# Tuning a minibinder against high molecular weight rubredoxin

Target, bacterial high molecular weight rubredoxin: MDKTALHTLSYGVCIVSAGAVGRRNGQICNTVFQVTSEPATVAISINKLNLTHEILGMATHFSVSVLGEETPMTFIGRFGFRTGRDFDKMEGVGVRTGVSGCPVVTDNAVAFLECRLMSSFDCGTHTVFLGELEDAGILSGGAPMTYAYYHQVKKGKSPDRAPTFIGK

Starting binder: MTVDELVEAVVDLIAGLENETTEFENLIKNFVKKNGGDDKAADKMMDQVYEIYGANEDDEAKIKKSLKALFKAFQ

Backbone model:
């Protein structure tokens, strides 16, 4: 079995955000995909250890902010390599309140999706959350960042050291 | 952990953009604390690491050289 075949999958680079009970957080999420078109539904895969997972258990909605290729590494690092448990990642960041009351990161985003939580599926280390699209918009004309672009351009490494852990 | 070992560990962790990880944050905080710094210094160093990547896109050798200089200067 050659698990490097998983590296042929295509991903975006997004921020998934949620709020509940006076708390909010956002995290980098590359495992975001559209499931259905009518109604439009979106799935996200979130590690059970993450603060965003804890908040999603109490939230009614989540948002997806699709990051553009020009997003600085400092911004990616803030949402991707730091916990929000001791640090408000959204302080000083362009965030608006969506129609649902959900936080929506607008800085460095080319588009946003705002989804009502429908159901979830336990995948062991992760939960897949399914949401129905309730609002969406284009925020800029820039090109969306792909995971391949991040891997090849932003981090300075070849794709053969891809970040998805594939243990034996 | 030597500075060279820290450089390699940082490079490996930044390559892994996987849905919010605390390993990089903990690695930098531990290094900074061992060298007399506080959480504010660690926050600054994490930002400096990200800036090195942004300034040297697609140049791993230059990234490693700059990271080494950053960590040595803090000691």
């Amino acid at each position: 079995m050659d698990k490097t075949a998983l590296h042929t999958l295509s991903y975006g680079v997004c921020i998934v955000s949620a709020g509940a009970v006076g708390r909010r957080n956002g995290q980098i999420c590359n495992t975001v995909f559209q499931v259905t078109s009518e109604p439009a539904t979106v799935a996200i895969s979130i590690n059970k250890l993450n603060l965003t997972h804890e908040i999603l258990g109490m939230a009614t909605h989540f948002s997806v902010s699709v990051l553009g290729e020009e997003t600085p590494m400092t911004f990616i690092g803030r949402f991707g390599f730091r916990t929000g448990r001791d640090f408000d990642k959204m302080e000083g960041v362009g965030v608006r309140t969506g129609v649902s009351g959900c936080p929506v990161v607008t800085d460095n985003a080319v588009a946003f999706l705002e989804c009502r939580l429908m159901s979830s599926f336990d995948c062991g280390t992760h939960t897949v959350f399914l949401g129905e699209l309730e609002d969406a918009g284009i925020l800029s004309g820039g090109a969306p960042m792909t995971y391949a672009y991040y891997h090849q351009v932003k981090k300075g490494k070849s794709p053969d050291r891809a970040p998805t852990f594939i243990g034996k | 952990m030597t500075v060279d070992e820290l450089v390699e560990a940082v490079v490996d962790l930044i390559a892994g953009l996987e849905n919010e990880t605390t390993e990089f944050e903990n690695l930098i905080k531990n290094f900074v604390k061992k060298n007399g710094g506080d959480d504010k210094a660690a926050d600054k160093m994490m930002d400096q690491v990200y800036e090195i990547y942004g300034a040297n896109e697609d140049d791993e050798a230059k990234i490693k050289k700059s990271l080494k200089a950053l960590f040595k200067a803090f000691q």

Every structure and every effect on binding described here is a computed prediction, not a measurement.

## 1. Y50K

Each mutant is compared with the template, the best design so far, which for now is the starting binder. Its Y50, in helix 3, lies against target M73, T74 and G77. Is there any binding benefit from Y50K?

Prediction: None. It's a liability, and the template stays. The mutant cannot be placed reliably on the target. A flexible, charged lysine probably covers this stretch of target helix less well than a flat ring does.

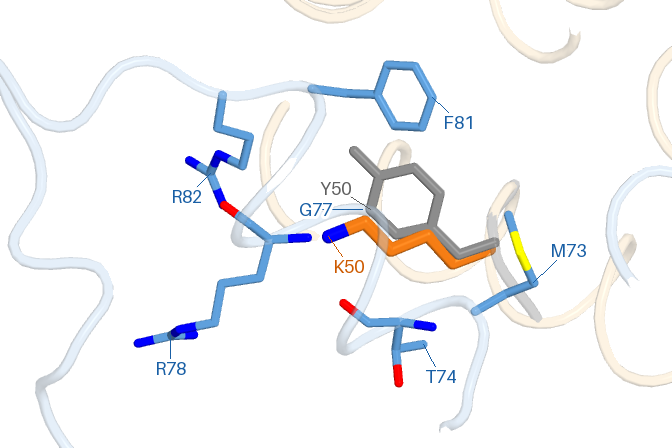
Y50K overlaid on the template's pose, with the old side chain gray, the new one orange, and target residues including M73, T74 and G77 blue. Each close-up shows one of several predicted models, with close polar atoms joined by dashes; the description keeps to bonds found in a majority of the models.

## 2. E25R

Binder E25, in helix 2, hydrogen-bonds to the backbone of target T83. Does E25R impair binding?

Prediction: Yes, binding is impaired, so E25 stays. No dependable bound arrangement emerges. Arginine's side chain cannot accept that hydrogen bond, and its positive charge may be repelled by neighboring target R82.

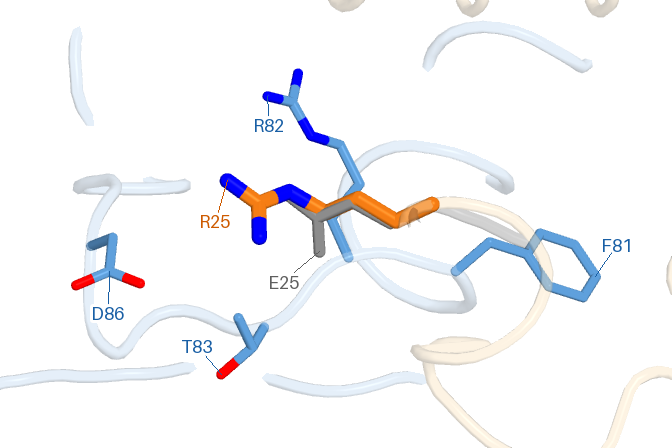
E25R overlaid on the template's pose, beside target R82, T83 and D86.

## 3. D58G

Binder D58, in the loop after helix 3, shares a backbone-to-backbone hydrogen bond with target V153. What is your verdict on D58G: tighter, looser or the same binding?

Prediction: Much tighter, and this becomes the template. G58 keeps the bond. Elsewhere, binder L17 reaches target G80, while binder E18 and N19 bond to the backbones of target N30 and N47, respectively. Glycine allows backbone angles that other residues resist, which may let the whole binder settle more comfortably.

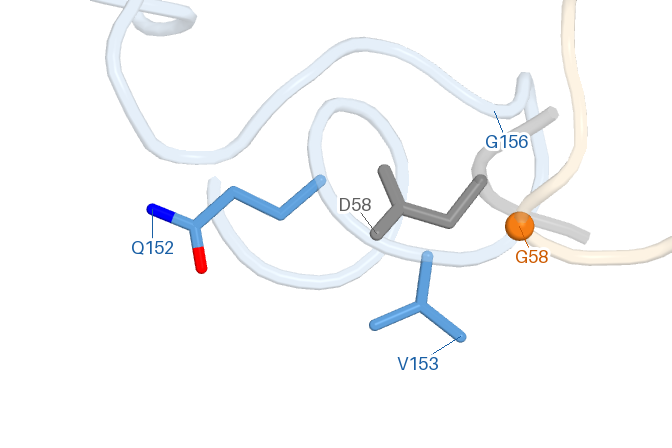
D58G beside target Q152, V153 and G156.

## 4. E18W

Binder E18, in the loop after helix 1, holds target N30 through its backbone alone. Does E18W bring any binding benefit?

Prediction: Yes, a benefit, and the swap is carried forward. W18 keeps the backbone bond and nestles among target Y11, N30, T31, Y147 and I166, though binder E20 loses its packing against target N50. In this template, the broad indole ring probably helps by covering a partly aromatic patch.

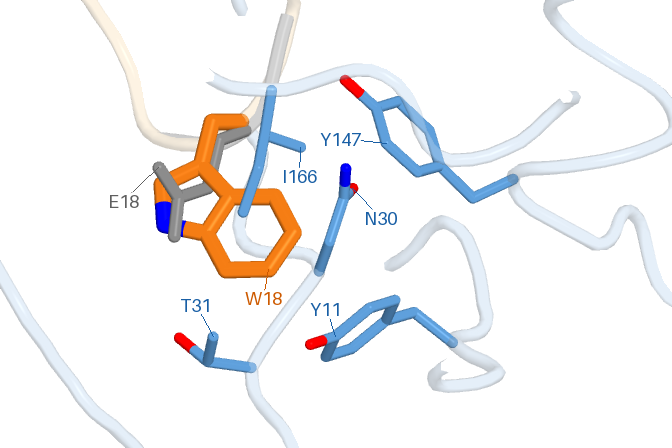
E18W among target Y11, N30, T31, Y147 and I166.

## 5. L17A+E25F

Binder loop residue L17 tucks against target I28, G80, F81 and Y150. Binder E25 now forms a salt bridge with target R82 as well as its bond to T83. Does L17A+E25F impair binding?

Prediction: Yes, severely, and neither swap is kept. The binder shifts, with A17 only grazing target F81 and F25 resting on target R82 without either polar link. Both the emptied hydrophobic site and the lost charge pair could contribute, and this mutant cannot separate them.

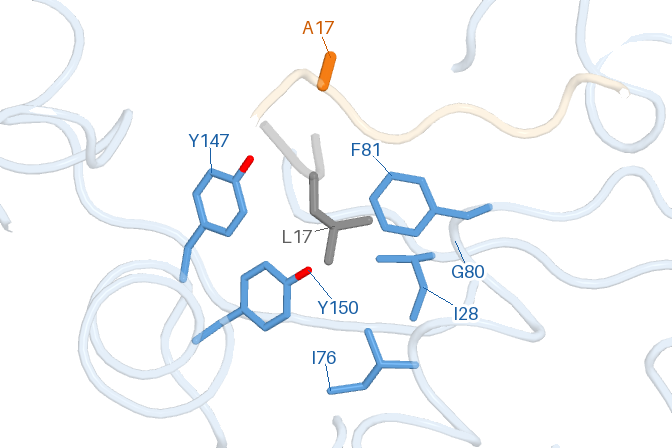
L17A with target I28, I76, F81 and Y150.

## 6. Y53R

Binder Y53, in helix 3, leans on target M73 and K155. Is binding tighter, looser or the same with Y53R?

Prediction: Much looser, so Y53 stays. There is no trustworthy complex to inspect. A ring plausibly suits the methionine and the lysine's hydrocarbon stem, whereas arginine brings positive charge to an already lysine-rich part of the target.

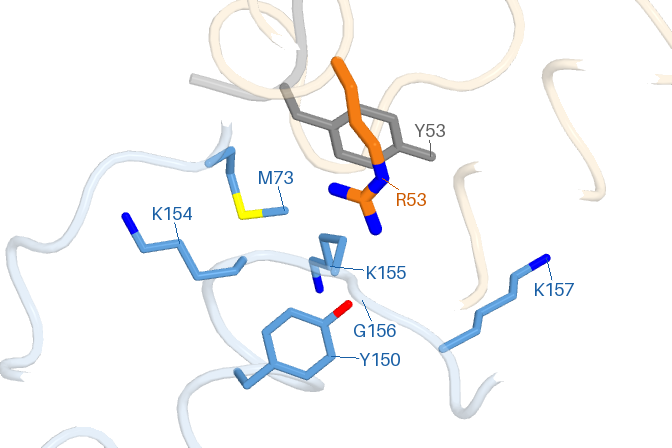
Y53R near target M73, K154, K155 and K157.

## 7. E57A

Binder E57, in the loop after helix 3, touches target V153 and K154 and forms a salt bridge with the latter. Is anything gained in binding from E57A?

Prediction: Nothing. It's a major liability and is dropped. The mutant finds no convincing position on the target. Alanine removes both the charge and most of the side chain, so lost packing may explain the result as readily as the lost salt bridge.

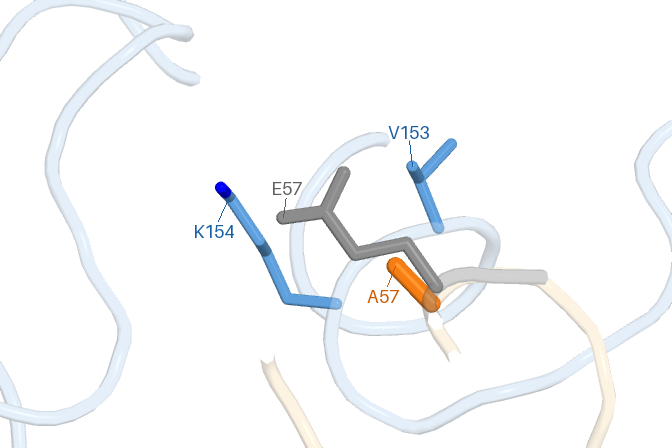
E57A beside target V153 and K154.

## 8. N19G+Y50F

Binder loop residue N19 hydrogen-bonds to target Q27 and the backbones of S45 and N47. Binder Y50 covers target M73, T74, G77 and F81. Does N19G+Y50F impair binding?

Prediction: No, it improves binding, and both swaps join the template. F50 keeps the same partners, suggesting that the ring matters more than the hydroxyl. G19 only skims target Q27, I28 and G80, while binder E25 gains packing against target T83. Glycine may relax the loop, but neither swap can be credited alone.

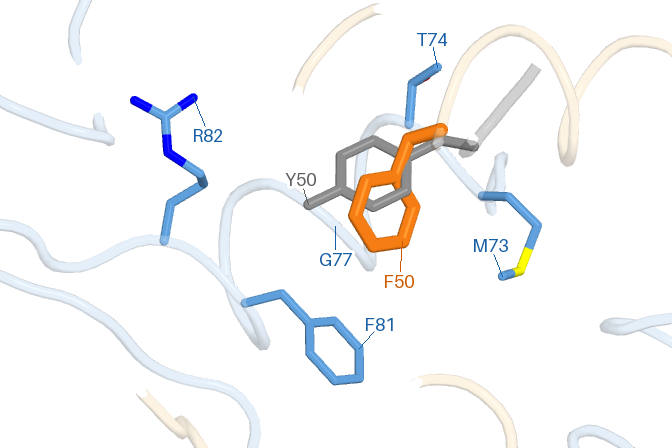
Y50F against target M73, T74, G77 and F81.

## 9. E57V

In this template, binder E57 lies along target K154 and pairs with its charge. What is your verdict on E57V: tighter, looser or the same?

Prediction: About the same, so the template keeps E57. V57 still touches target K154, without a salt bridge. Set beside E57A, this suggests that the position needs enough bulk to meet the lysine more than it needs a negative charge.

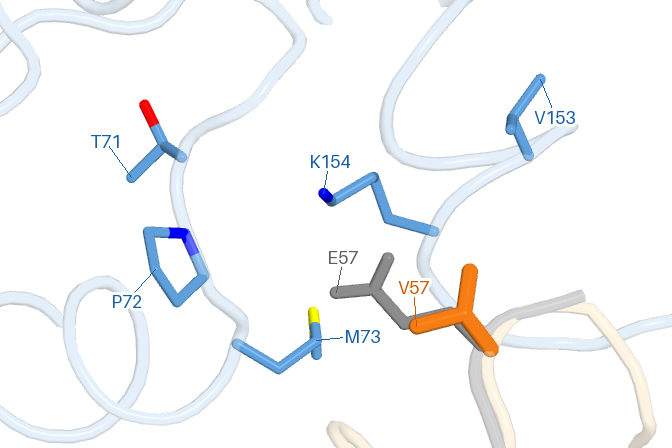
E57V near target M73, V153 and K154.

## 10. E25D+Y53Q

Binder E25 engages target R82 and T83, while binder Y53 spans target M73 and K155. Is there any binding benefit from E25D+Y53Q?

Prediction: None. The pair is a heavy liability and is discarded. D25 retains the glutamate's contacts, but Q53 reaches only target M73. The binder shifts, and its L17 loses target I28 and N30. The missing ring is the likelier cause, given Y53R, although the shorter acid could also pull the binder out of place.

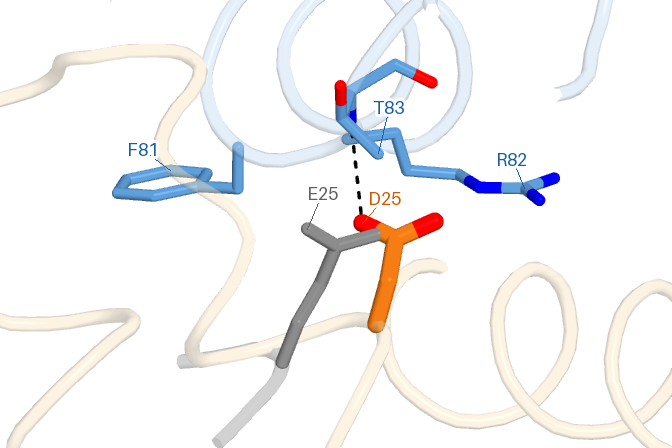
E25D beside target F81, R82 and T83.

## 11. L17Y+E60D

Binder L17 sits among target I28, I76, F81 and Y150, and binder E60, in helix 4, forms a salt bridge with target R161. Does L17Y+E60D weaken binding?

Prediction: Yes, binding is weakened, and the template stands. Of leucine's packing partners, Y17 retains only target F81, and D60 trades the salt bridge for a contact with target G156. Tyrosine may be too large and polar for the hollow, or aspartate too short to reach the arginine, or both.

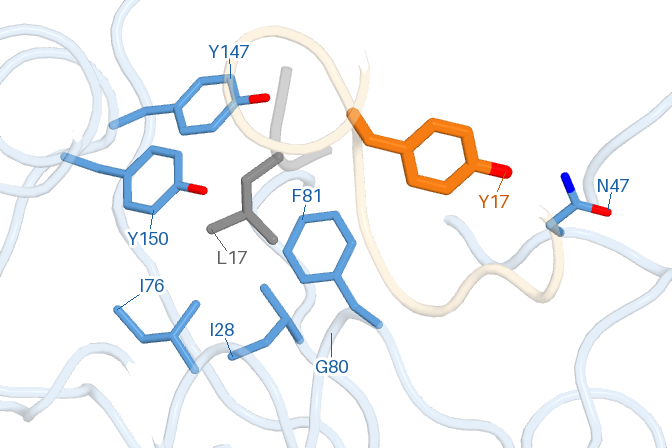
L17Y among target I28, I76, F81, Y147 and Y150.

## 12. L13G+E20Y

Binder L13, in helix 1, just brushes target F81. Binder loop residue E20 contacts target Q27 and N50 and forms a salt bridge with K89. Does L13G+E20Y make binding tighter, looser or no different?

Prediction: Much looser, so both swaps are dropped. G13 remains marginal to the interface, Y20 leaves the glutamate's partners for target F81, and binder L17 loses backbone bonds to target N30 and Y147. The lost salt bridge may unseat the loop, and glycine may destabilize the helix leading into it.

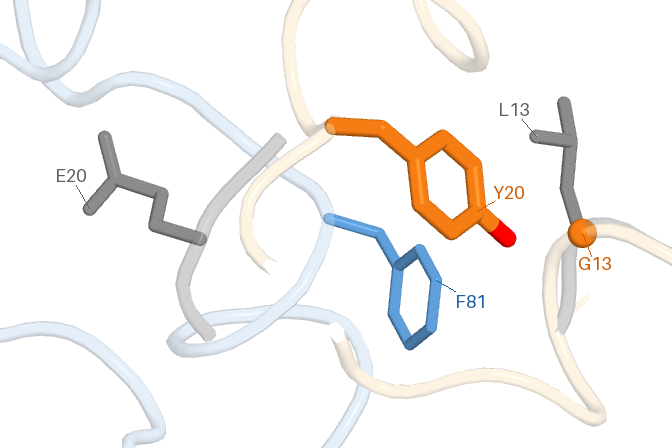
L13G+E20Y near target F81, with the template overlaid on the mutant's pose.

## 13. W18E

Binder W18 now contacts target Y11, T31, Y147, I166 and G167, and its backbone bonds to target N30. Is there any binding benefit from going back with W18E?

Prediction: No real benefit, no real harm, and W18 stays. E18 makes no lasting contact, but binder G16 gains a backbone bond to target Y147, and binder L17 exchanges target I76 for V13 and Y147. The loop, which now carries G19, may compensate by rearranging, so tryptophan's earlier advantage seems to depend on context.

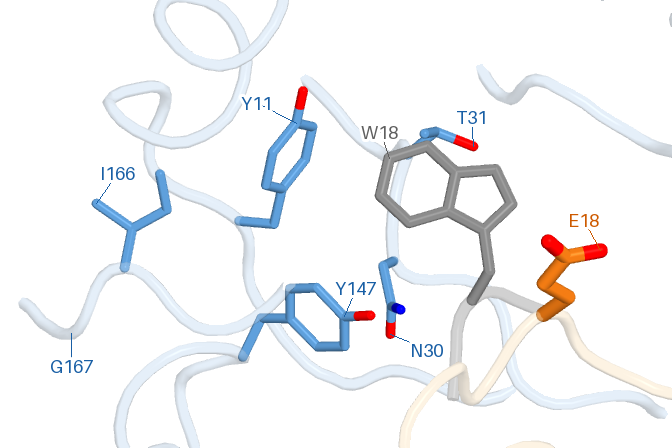
W18E among target Y11, N30, T31 and Y147.

## 14. L13V

Binder L13 sits at the edge of the interface, hardly reaching target F81. Does L13V impair binding?

Prediction: No, binding is left essentially intact, and the template is unchanged. V13 makes fuller contact with target F81, to no evident advantage. Either aliphatic side chain appears adequate at this peripheral position.

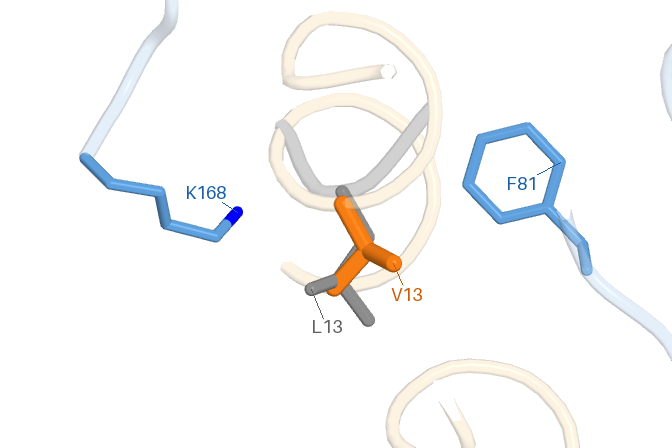
L13V near target F81 and K168.

## 15. L17N+G54L

Binder L17 fills the hollow lined by target I28, I76, F81 and Y150, while binder G54, in helix 3, only grazes target M73. What is your call on L17N+G54L: tighter, looser or the same?

Prediction: Much looser, and neither swap is kept. The complex is too uncertain for contacts to be read. Polar asparagine is probably a poor match for the hydrophobic hollow, in line with the other mutants at position 17, but leucine at 54 could also crowd the interface.

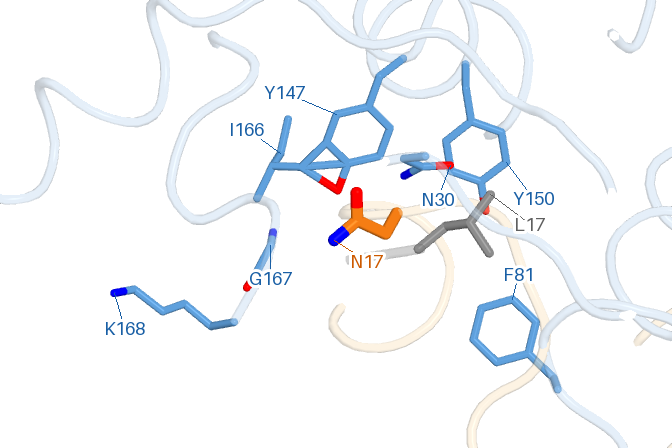
L17N overlaid on the template's pose, near target N30, F81, Y147 and Y150.

## 16. G54D

With no side chain, binder G54 offers little to nearby target M73. Does G54D bring any binding benefit?

Prediction: Yes, a benefit, and the swap enters the template. D54 fits against target P72 and M73 and hydrogen-bonds to the backbones of M73 and T74 and to the T74 side chain. Those target residues begin a helix, where exposed backbone NH groups welcome a carboxylate. This capping probably outweighs the contacts lost at binder L17, T21 and E25.

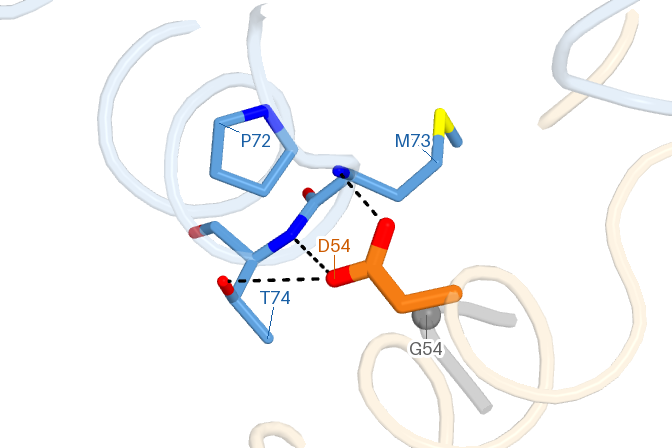
G54D beside target P72, M73 and T74.

## 17. I14F+E60F

Binder I14, in helix 1, bonds through its backbone to target Y150, and binder E60 pairs with target R161. Does I14F+E60F impair binding?

Prediction: Yes, binding is impaired, and the template stays. F14 keeps its bond and adds contacts with target M73 and F81. F60 gives up the salt bridge to lie on target K155 and G156. Binder G19 and E20 also lose backbone bonds to target N30 and N50. The added packing apparently fails to repay the lost polar links, though the blame cannot be divided between the swaps.

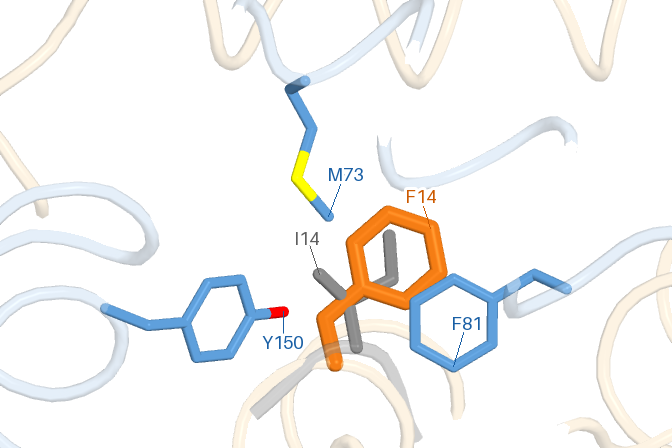
I14F among target M73, F81 and Y150.

## 18. F24K

Binder F24, in helix 2, rests against target F81. Is binding tighter, looser or the same with F24K?

Prediction: Much looser, so F24 stays. K24 finds no stable partner, and binder E20 and E25 lose their packing against target R82. The phenylalanine probably both shields target F81 from water and steadies its own neighbors, jobs that a charged chain does poorly.

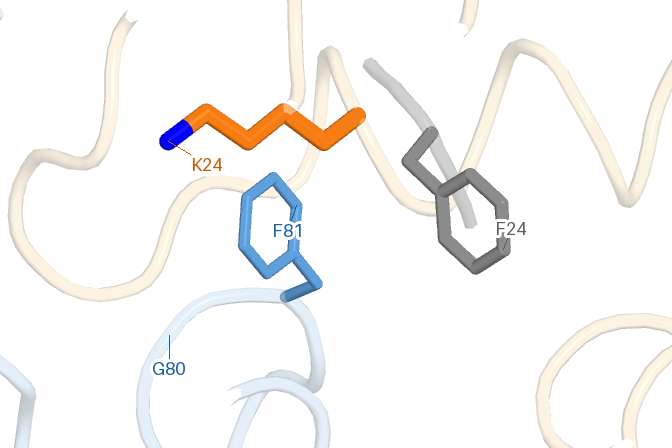
F24K beside target G80 and F81.

## What this target wants from a binder

The best design carries E18W+N19G+Y50F+G54D+D58G. It is predicted to bind far better than the starting binder, and its interface is modelled with confidence.

Final binder: MTVDELVEAVVDLIAGLWGETTEFENLIKNFVKKNGGDDKAADKMMDQVFEIYDANEGDEAKIKKSLKALFKAFQ

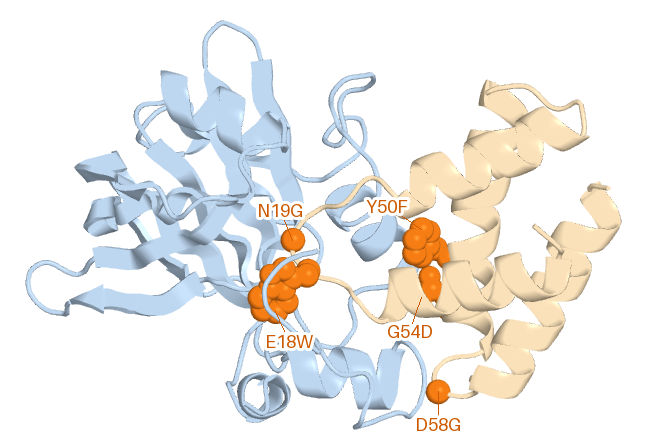
The whole final complex, with the target pale blue, the binder pale orange, and side chains that differ from the start as orange spheres.

The predictions favor a hydrophobic center built around target F81 and M73. Binder L17 fills the hollow formed by target I28, I76, F81 and Y150, and aromatic rings at binder positions 24, 50 and 53 cover the adjoining surface. Putting lysine or arginine in place of those rings is predicted to weaken binding. Smaller, larger and polar replacements for L17 all fare poorly too, though each comes with a second swap.

Around that center, the predictions favor acids. Binder E20 pairs with target K89, binder E25 and D43 with target R82, and binder D12 and E60 with target R161, while binder D54 caps the target helix at M73 and T74. The single swaps give the clearest support at positions 25 and 54. At binder position 57, bulk seems to count for more than charge, since valine serves and alanine does not.

In the binder's loops, the predictions favor glycine at 58, and possibly at 19, where the backbone itself bonds to the target. Tryptophan at 18 helps in one setting and is dispensable in another, and helix position 13 accepts leucine or valine. The changes to avoid are those that put positive charge in place of an interface ring or acid, disturb the fit of L17, or trade the surrounding polar links for extra aromatic bulk.